# Reshaping a helical minibinder for a haloacid dehalogenase

The surface covered by the binder on the haloacid dehalogenase of Methermicoccus shengliensis is built mostly from helices. It has a polar region rich in arginine and histidine, and a greasier stretch of leucine, phenylalanine, isoleucine and alanine. A 90-residue minibinder lies across both. Every structure and outcome described here is predicted, and none rests on a binding measurement.

Target sequence: MLERLEVMDEARERGLKLTREVVRLSSRAIRAAHTSHLDEAERMLARARKILDDIESTLSPHPMVYYAGFVHHAQQEYAEGCIFISLIKGERIPTPEELGVMDAAYLSGVADAVGELRRHILGLLAAGRIEHARTMLSVCEEIHHWLVQVDYPDAITMGLRRKTDVVAQLIDRTWSDVGAFMAARRIEEATKR

Starting binder sequence: GAEELIERIRRLMARAASLMEIVRELIEDEEHRERFMRLLEVAYEPLEYILEGLEEGGDEYFRDYAEWTSELEALLQKLAALIEEVRRRQ

This is the structural model for those sequences.
Amino acid sequence: MLERLEVMDEARERGLKLTREVVRLSSRAIRAAHTSHLDEAERMLARARKILDDIESTLSPHPMVYYAGFVHHAQQEYAEGCIFISLIKGERIPTPEELGVMDAAYLSGVADAVGELRRHILGLLAAGRIEHARTMLSVCEEIHHWLVQVDYPDAITMGLRRKTDVVAQLIDRTWSDVGAFMAARRIEEATKR
Amino acid sequence: GAEELIERIRRLMARAASLMEIVRELIEDEEHRERFMRLLEVAYEPLEYILEGLEEGGDEYFRDYAEWTSELEALLQKLAALIEEVRRRQ
């Protein structure tokens, strides 16, 4: 008994270290993408994928540890990064199977990626790229429409309903931001000679 | 370096907050007030994000952050001018 608990505790400690690194790489990849370093972002996520594979092999003998929650959080951050990069590149969103993550982590990652896409949209607005910003905002609306159709209890989706409501609020706020920029441009044009 | 840019960002965030106060107190039209507040927030949110990046990563992406900060500063200058023009005409 004590030897089995020690092996499990060692695996848990290793898993915690590995998941922290996945979260760190995924967070840094998102920031790299926001600063236009897409190749670097993709390399960071490729490294994160290899660490996720290591987590899966390390924790496969210990399902109570694997499903304790910290792996889900790391997978969620990884999925968010991958999805965000696909969106700003104008590419198809990868599936949960292609990412190799749990369904609930994937769904939360999709929702969280809209928050990052809003940040990207604000950058487009500040740069005067209003038409591009509107295109990306339409993508956010398509994602929200899809998320609303995921109609399952929070016990299965791990709190998706609240995240979907936040996405709706972000989209509404972002449309107001676009409108404010268009109005400001009209005022600026009217004051020119 | 990063420390000098952090100080610049904090000054820009303080300027944005000051302009928000001017909008609340001196812009009479409700639609103008709401629109200016949103535009000022659009400048403020990225400044916060850049500040976090510099505090966490030091010189990582320093040039990109400096360029982004300059764009946001230009936006704030335009907003200050538009706010004053609207205020003057009321």

The binder's second helix sets Leu39 and Val42 against the target's Phe181, while its third reaches the target's Ile187 through Leu82. Tyr61, in the binder's connecting loop, rests in the polar region. Each round makes one or two replacements in the binder and compares the result with the reference, the best design so far.

## Round 1: tyrosine in place of Glu45, serine in place of Gly53

With tyrosine in place of Glu45 and serine in place of Gly53, the design ranks far worse. In the reference, Glu45 forms a salt bridge with the target's Arg118 and packs against its Leu122, while Gly53 only grazes its Arg31. The variant cannot be placed reliably on the target, so its contacts are unknown. Losing the charge pair is a plausible cause, but either replacement could be responsible.

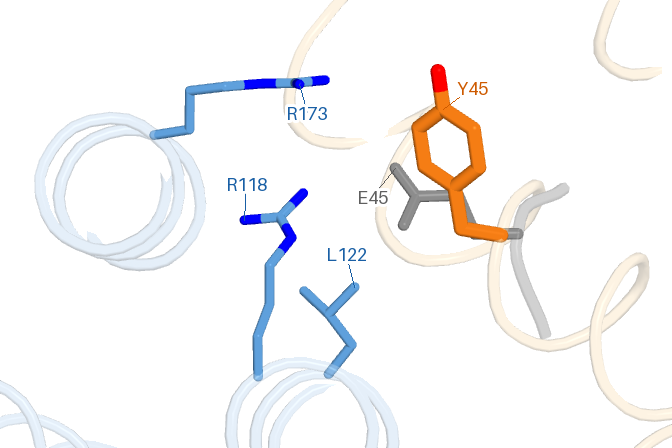
Tyrosine (orange) in place of binder Glu45 (gray), with the target's Arg118, Leu122 and Arg173 (blue). The close-ups each come from a single predicted structure, whose polar contacts are dashed; some don't hold up in repeat predictions, and the text doesn't count them.

## Round 2: alanine in place of Leu40

Alanine in place of Leu40 ranks better and becomes the reference. Neither side chain keeps a lasting contact with the target, although the binder's Leu82 now also reaches the target's Ala184. The effect is presumably indirect: a small, helix-favoring residue may let the binder settle differently.

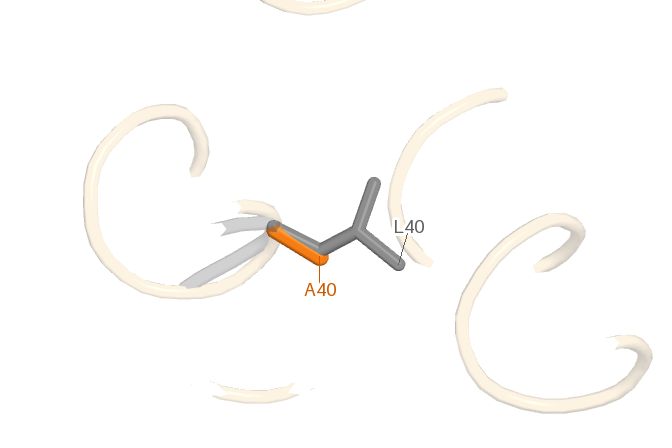
Alanine in place of binder Leu40, with no target residue near enough to draw.

## Round 3: isoleucine in place of Leu82

Putting isoleucine in place of Leu82 makes the design rank far worse. Both isomers pack against the target's Ala184, Ile187 and Glu188, and the binder's Pro46 even gains contact with the target's Leu122. The contacts therefore do not explain the drop. Isoleucine branches next to the backbone, which may suit this helical position less well.

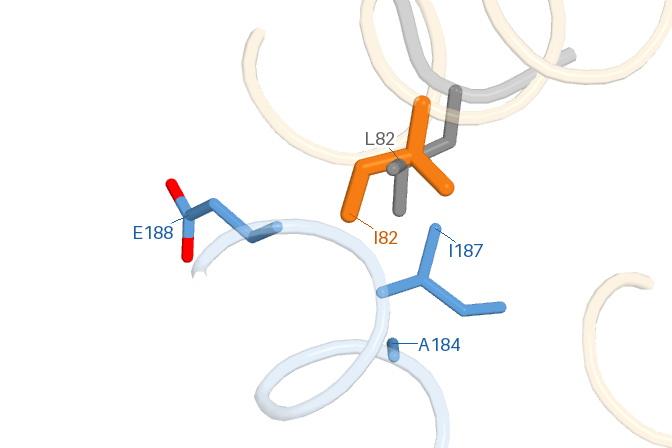
Isoleucine in place of binder Leu82, beside the target's Ala184, Ile187 and Glu188.

## Round 4: serine in place of Glu52

Serine in place of Glu52 ranks far worse. The glutamate hardly meets the target's Arg31, whereas serine makes a hydrogen bond to it. That apparent gain leaves the outcome unexplained, and shows that an added hydrogen bond need not improve a design.

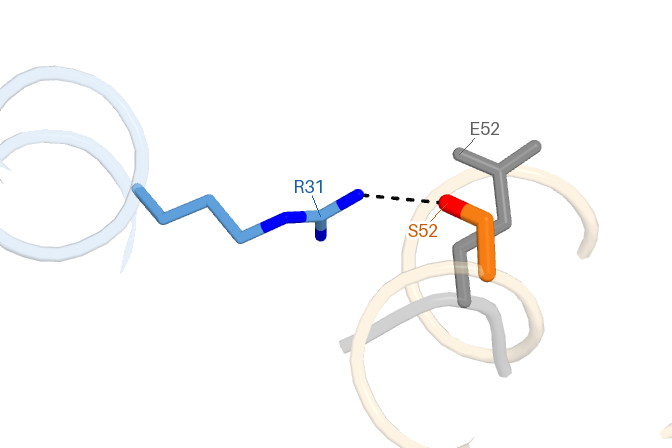
Serine in place of binder Glu52, near the target's Arg31.

## Round 5: tryptophan in place of Leu39

The design with tryptophan in place of Leu39 ranks worse. Leucine packs on the target's Ala180 and Phe181; tryptophan keeps Phe181 but trades Ala180 for Ala184. Elsewhere, the binder's Arg38 gains a hydrogen bond to the backbone of the target's Arg173, and its Leu75 meets the target's Ala126. The broad, rigid ring may fit this nonpolar patch awkwardly despite those additions.

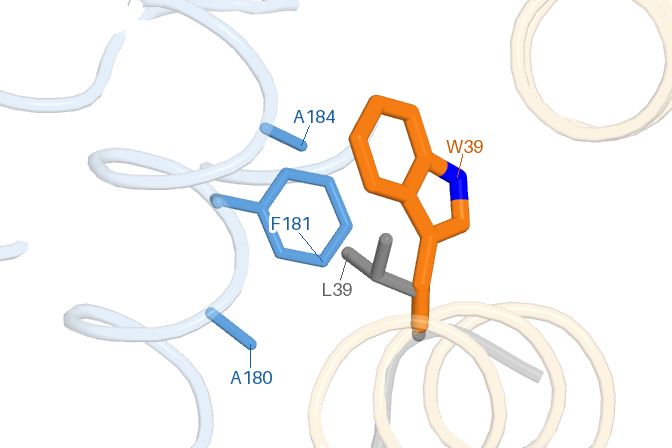
Tryptophan in place of binder Leu39, with the target's Ala180, Phe181 and Ala184.

## Round 6: methionine in place of Leu39

Methionine in place of Leu39 ranks better and is carried forward alongside Ala40. Like tryptophan, it moves from the target's Ala180 to Ala184 while keeping Phe181, and the binder's Leu75 again reaches the target's Ala126. Since the same partners give opposite outcomes, shape probably matters: a slender, flexible chain can adapt where a ring cannot.

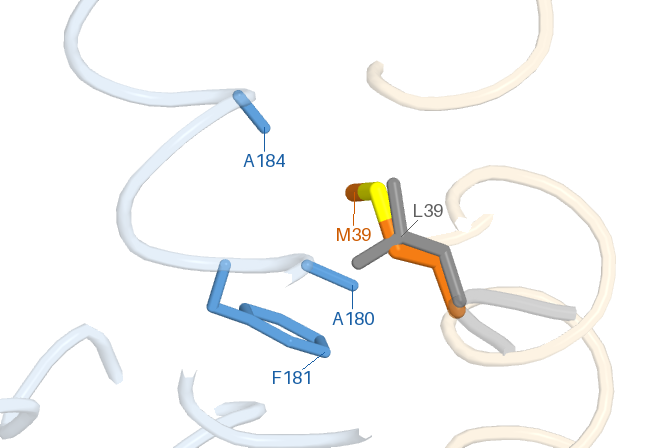
Methionine in place of binder Leu39, with the target's Ala180, Phe181 and Ala184.

## Round 7: tryptophan in place of Pro46

Tryptophan in place of Pro46 ranks about the same, so proline stays. Proline only brushes the target's Leu122. Tryptophan packs on the target's Arg119, Leu122 and Gly123 and hydrogen-bonds to the Arg119 backbone, while the binder's Trp68 also meets Gly123. There is evidently room for a ring, but filling it brings no predicted advantage.

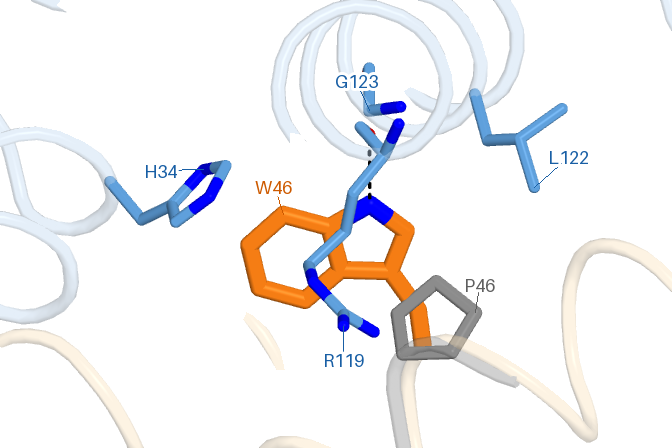
Tryptophan in place of binder Pro46, with the target's His34, Arg119, Leu122 and Gly123.

## Round 8: threonine in place of Arg35 and of Glu71

With threonine in place of both Arg35 and Glu71, the design ranks better and becomes the reference, retaining Met39 and Ala40. Arg35 lies on the target's Ala180 and Ala183, its successor on Ala180 and Ala184. Glu71 scarcely reaches the target's Ala127, whereas Thr71 packs on Ala126 and Ala127. The binder's His32 and Phe36 also come to rest on the target's Ile187.

Alanines offer no charged partner, so short, neutral side chains may suit them and allow a closer approach. Neither replacement can be credited separately.

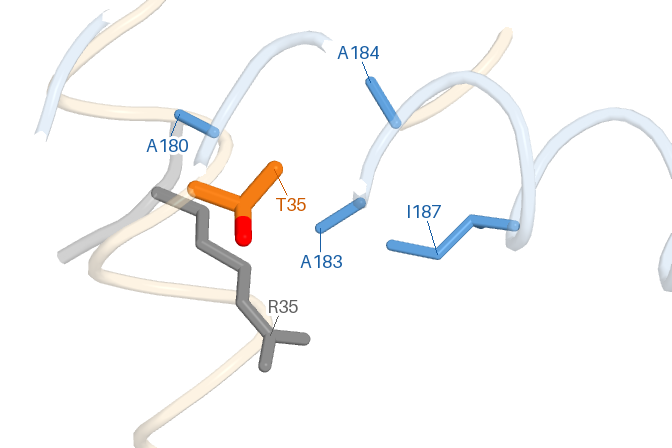
Threonine in place of binder Arg35, with the target's Ala180, Ala183, Ala184 and Ile187.

## Round 9: arginine in place of Glu52

Arginine in place of Glu52 leaves the ranking essentially unchanged and is not kept. Both residues make only glancing contact with the target's Arg31. Since reversing the charge is tolerated, lost negative charge is an unlikely explanation for the earlier serine result.

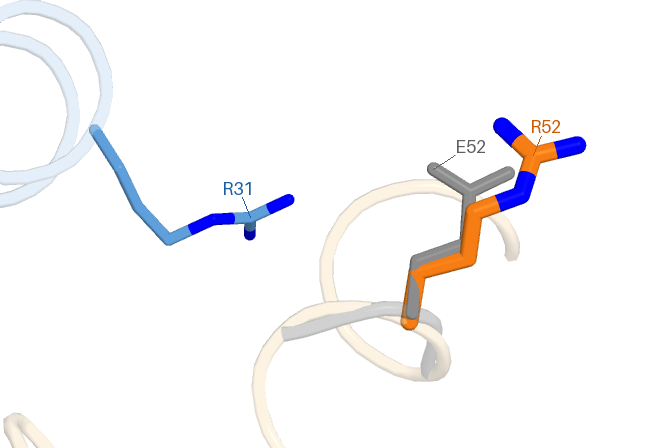
Arginine in place of binder Glu52, near the target's Arg31.

## Round 10: leucine in place of Glu60

Leucine in place of Glu60 ranks about level with the reference, which stands. This loop glutamate forms a salt bridge with the target's Arg28 but also sits near the target's negatively charged Glu40. Leucine merely skims Arg28. Removing an attraction and a repulsion together may leave little net effect.

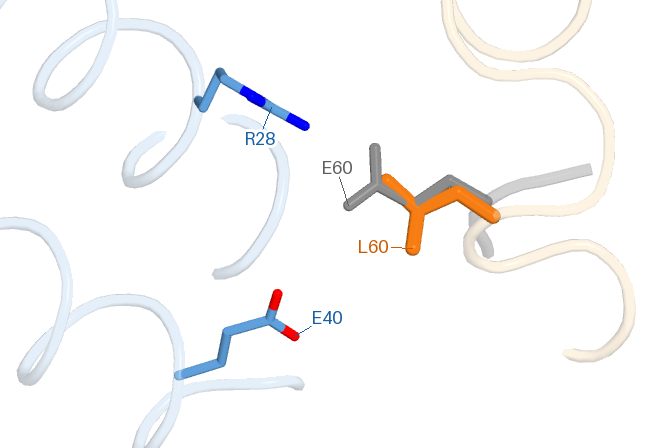
Leucine in place of binder Glu60, with the target's Arg28 and Glu40.

## Round 11: threonine in place of Arg38

The ranking hardly moves with threonine in place of Arg38, and arginine is retained. Arginine packs on the target's Ser176 and Ala180 and forms a salt bridge with Asp177, but lies near the like-charged Arg173. Threonine simply packs on Asp177 and Ala180, while the binder's Thr35 gains the target's Ala183. Again, opposing charge effects may cancel.

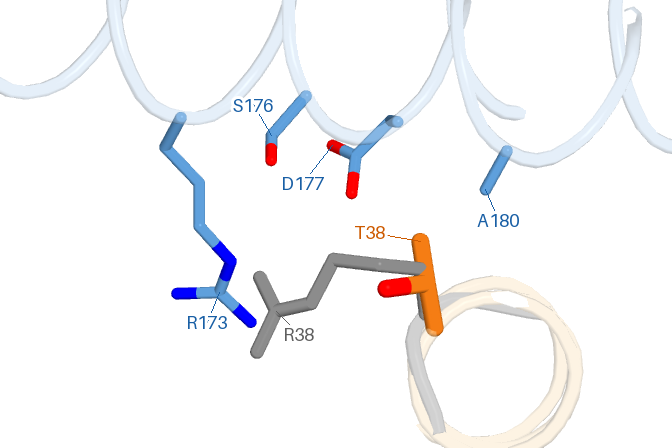
Threonine in place of binder Arg38, with the target's Arg173, Ser176, Asp177 and Ala180.

## Round 12: tryptophan in place of Val42

Tryptophan in place of Val42 ranks far worse. Valine nestles among the target's Leu122, Asp177 and Phe181; tryptophan loses Leu122. The binder's Met39 also leaves Phe181, and its Glu41 and Glu45 lose the salt bridges they make with the target's Arg173 in the reference. New contacts, including a salt bridge from the binder's Glu31 to the target's Arg186, do not compensate. The ring probably overfills the site and displaces the helix.

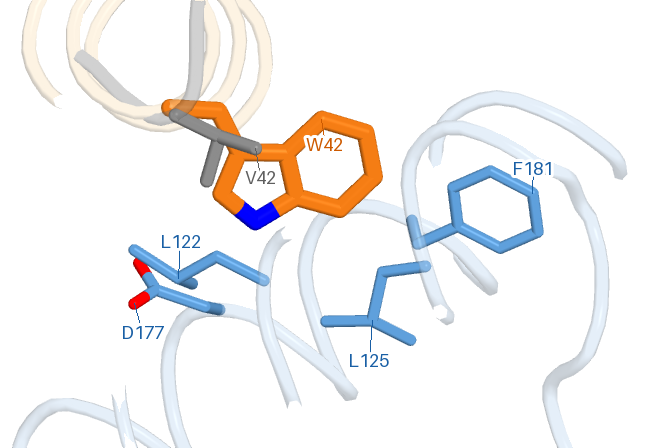
Tryptophan in place of binder Val42, among the target's Leu122, Leu125, Asp177 and Phe181.

## Round 13: histidine in place of Tyr61, leucine in place of Arg89

Combining histidine in place of Tyr61 with leucine in place of Arg89 gives a design that ranks worse. Tyrosine packs on the target's Ala32, Thr35, His37 and Glu40, hydrogen-bonding to the last. The smaller histidine keeps that bond and adds one to the target's Thr35, but no longer packs on Glu40.

Arg89 packs on the target's Thr191 and hydrogen-bonds to its backbone, whereas leucine has no side-chain donor and hardly reaches it. The binder's Glu41 and Glu45 again lose their bridges to the target's Arg173. Either replacement, or both, could account for the decline.

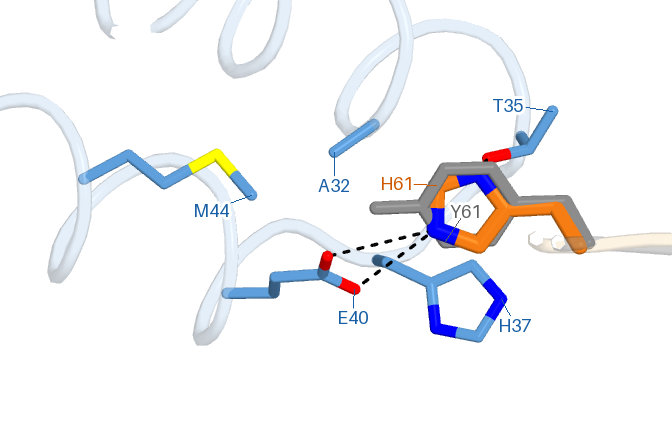
Histidine in place of binder Tyr61, with the target's Ala32, Thr35, His37, Glu40 and Met44.

## Round 14: valine in place of Glu52

Valine in place of Glu52 ranks much like the reference, so glutamate remains. It too only grazes the target's Arg31. Acidic, basic and nonpolar side chains all serve here, and serine's poor showing, in an earlier reference, remains unexplained.

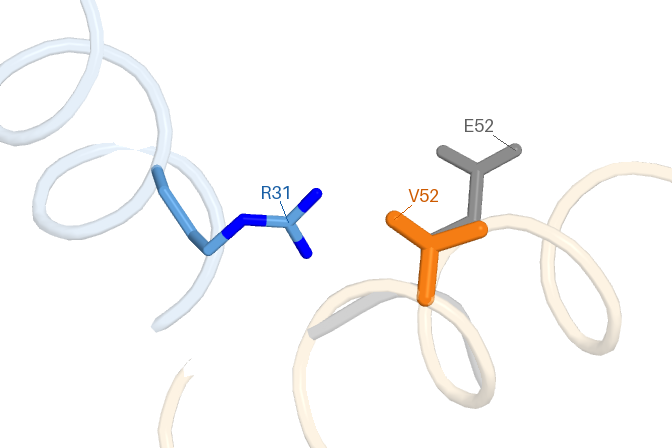
Valine in place of binder Glu52, near the target's Arg31.

## Round 15: leucine in place of Thr35, phenylalanine in place of Met39

With leucine in place of Thr35 and phenylalanine in place of Met39, the design ranks worse. Leucine adds the target's Ala183 to threonine's partners, Ala180 and Ala184, and phenylalanine keeps methionine's Phe181 and Ala184. However, the binder's His32 and Phe36 leave the target's Ile187, and its Glu45 loses the bridge to the target's Arg173. The combined bulk may hold the helix away, consistent with tryptophan at position 39, though neither replacement is isolated.

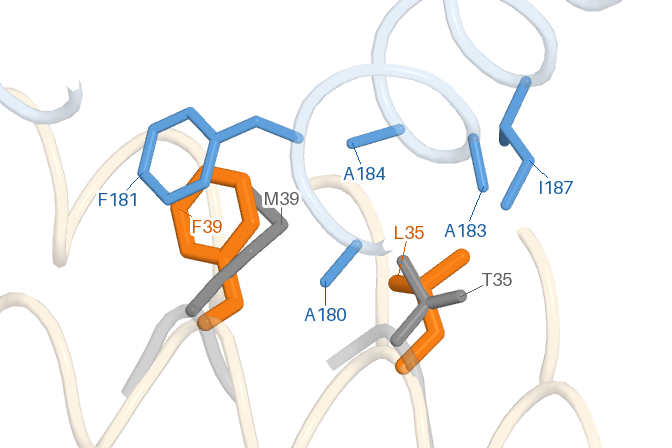
Leucine in place of binder Thr35 and phenylalanine in place of Met39, with the target's Ala180, Phe181, Ala183, Ala184 and Ile187.

## The final design

The best design is the reference from round 8, carrying Thr35, Met39, Ala40 and Thr71. It ranks far better than the start, and its interface is predicted with confidence.

Final binder sequence: GAEELIERIRRLMARAASLMEIVRELIEDEEHRETFMRMAEVAYEPLEYILEGLEEGGDEYFRDYAEWTSTLEALLQKLAALIEEVRRRQ

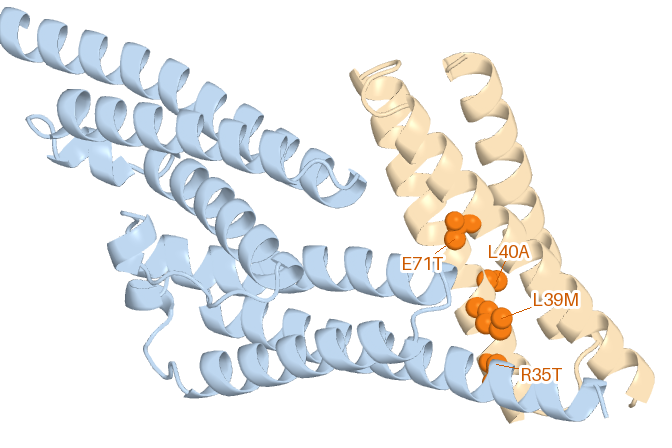
The final complex, with the target pale blue, the binder pale orange and side chains that differ from the start as orange spheres.

## What this target wants from a binder

The predictions favor modest nonpolar side chains around the target's Phe181 and Ile187: flexible methionine at binder position 39, compact valine at 42, and leucine rather than isoleucine at 82. Short threonines at 35 and 71, supported only as a pair, suit the target's alanine patches, and alanine is preferred to leucine at 40, away from the contact surface.

The best model also keeps the binder's Glu41 and Glu45 paired with the target's Arg173, and Glu45 with Arg118. Binder tyrosines 49, 61 and 65 cover the polar region, and Arg89 meets the target's Thr191, though none of these polar contacts is tested alone. Binder positions 38, 46 and 60 tolerate the replacements tried. The predictions argue against tryptophan at 39 or 42, serine at 52, and added bulk at 35 and 39 together, even when these bring new contacts.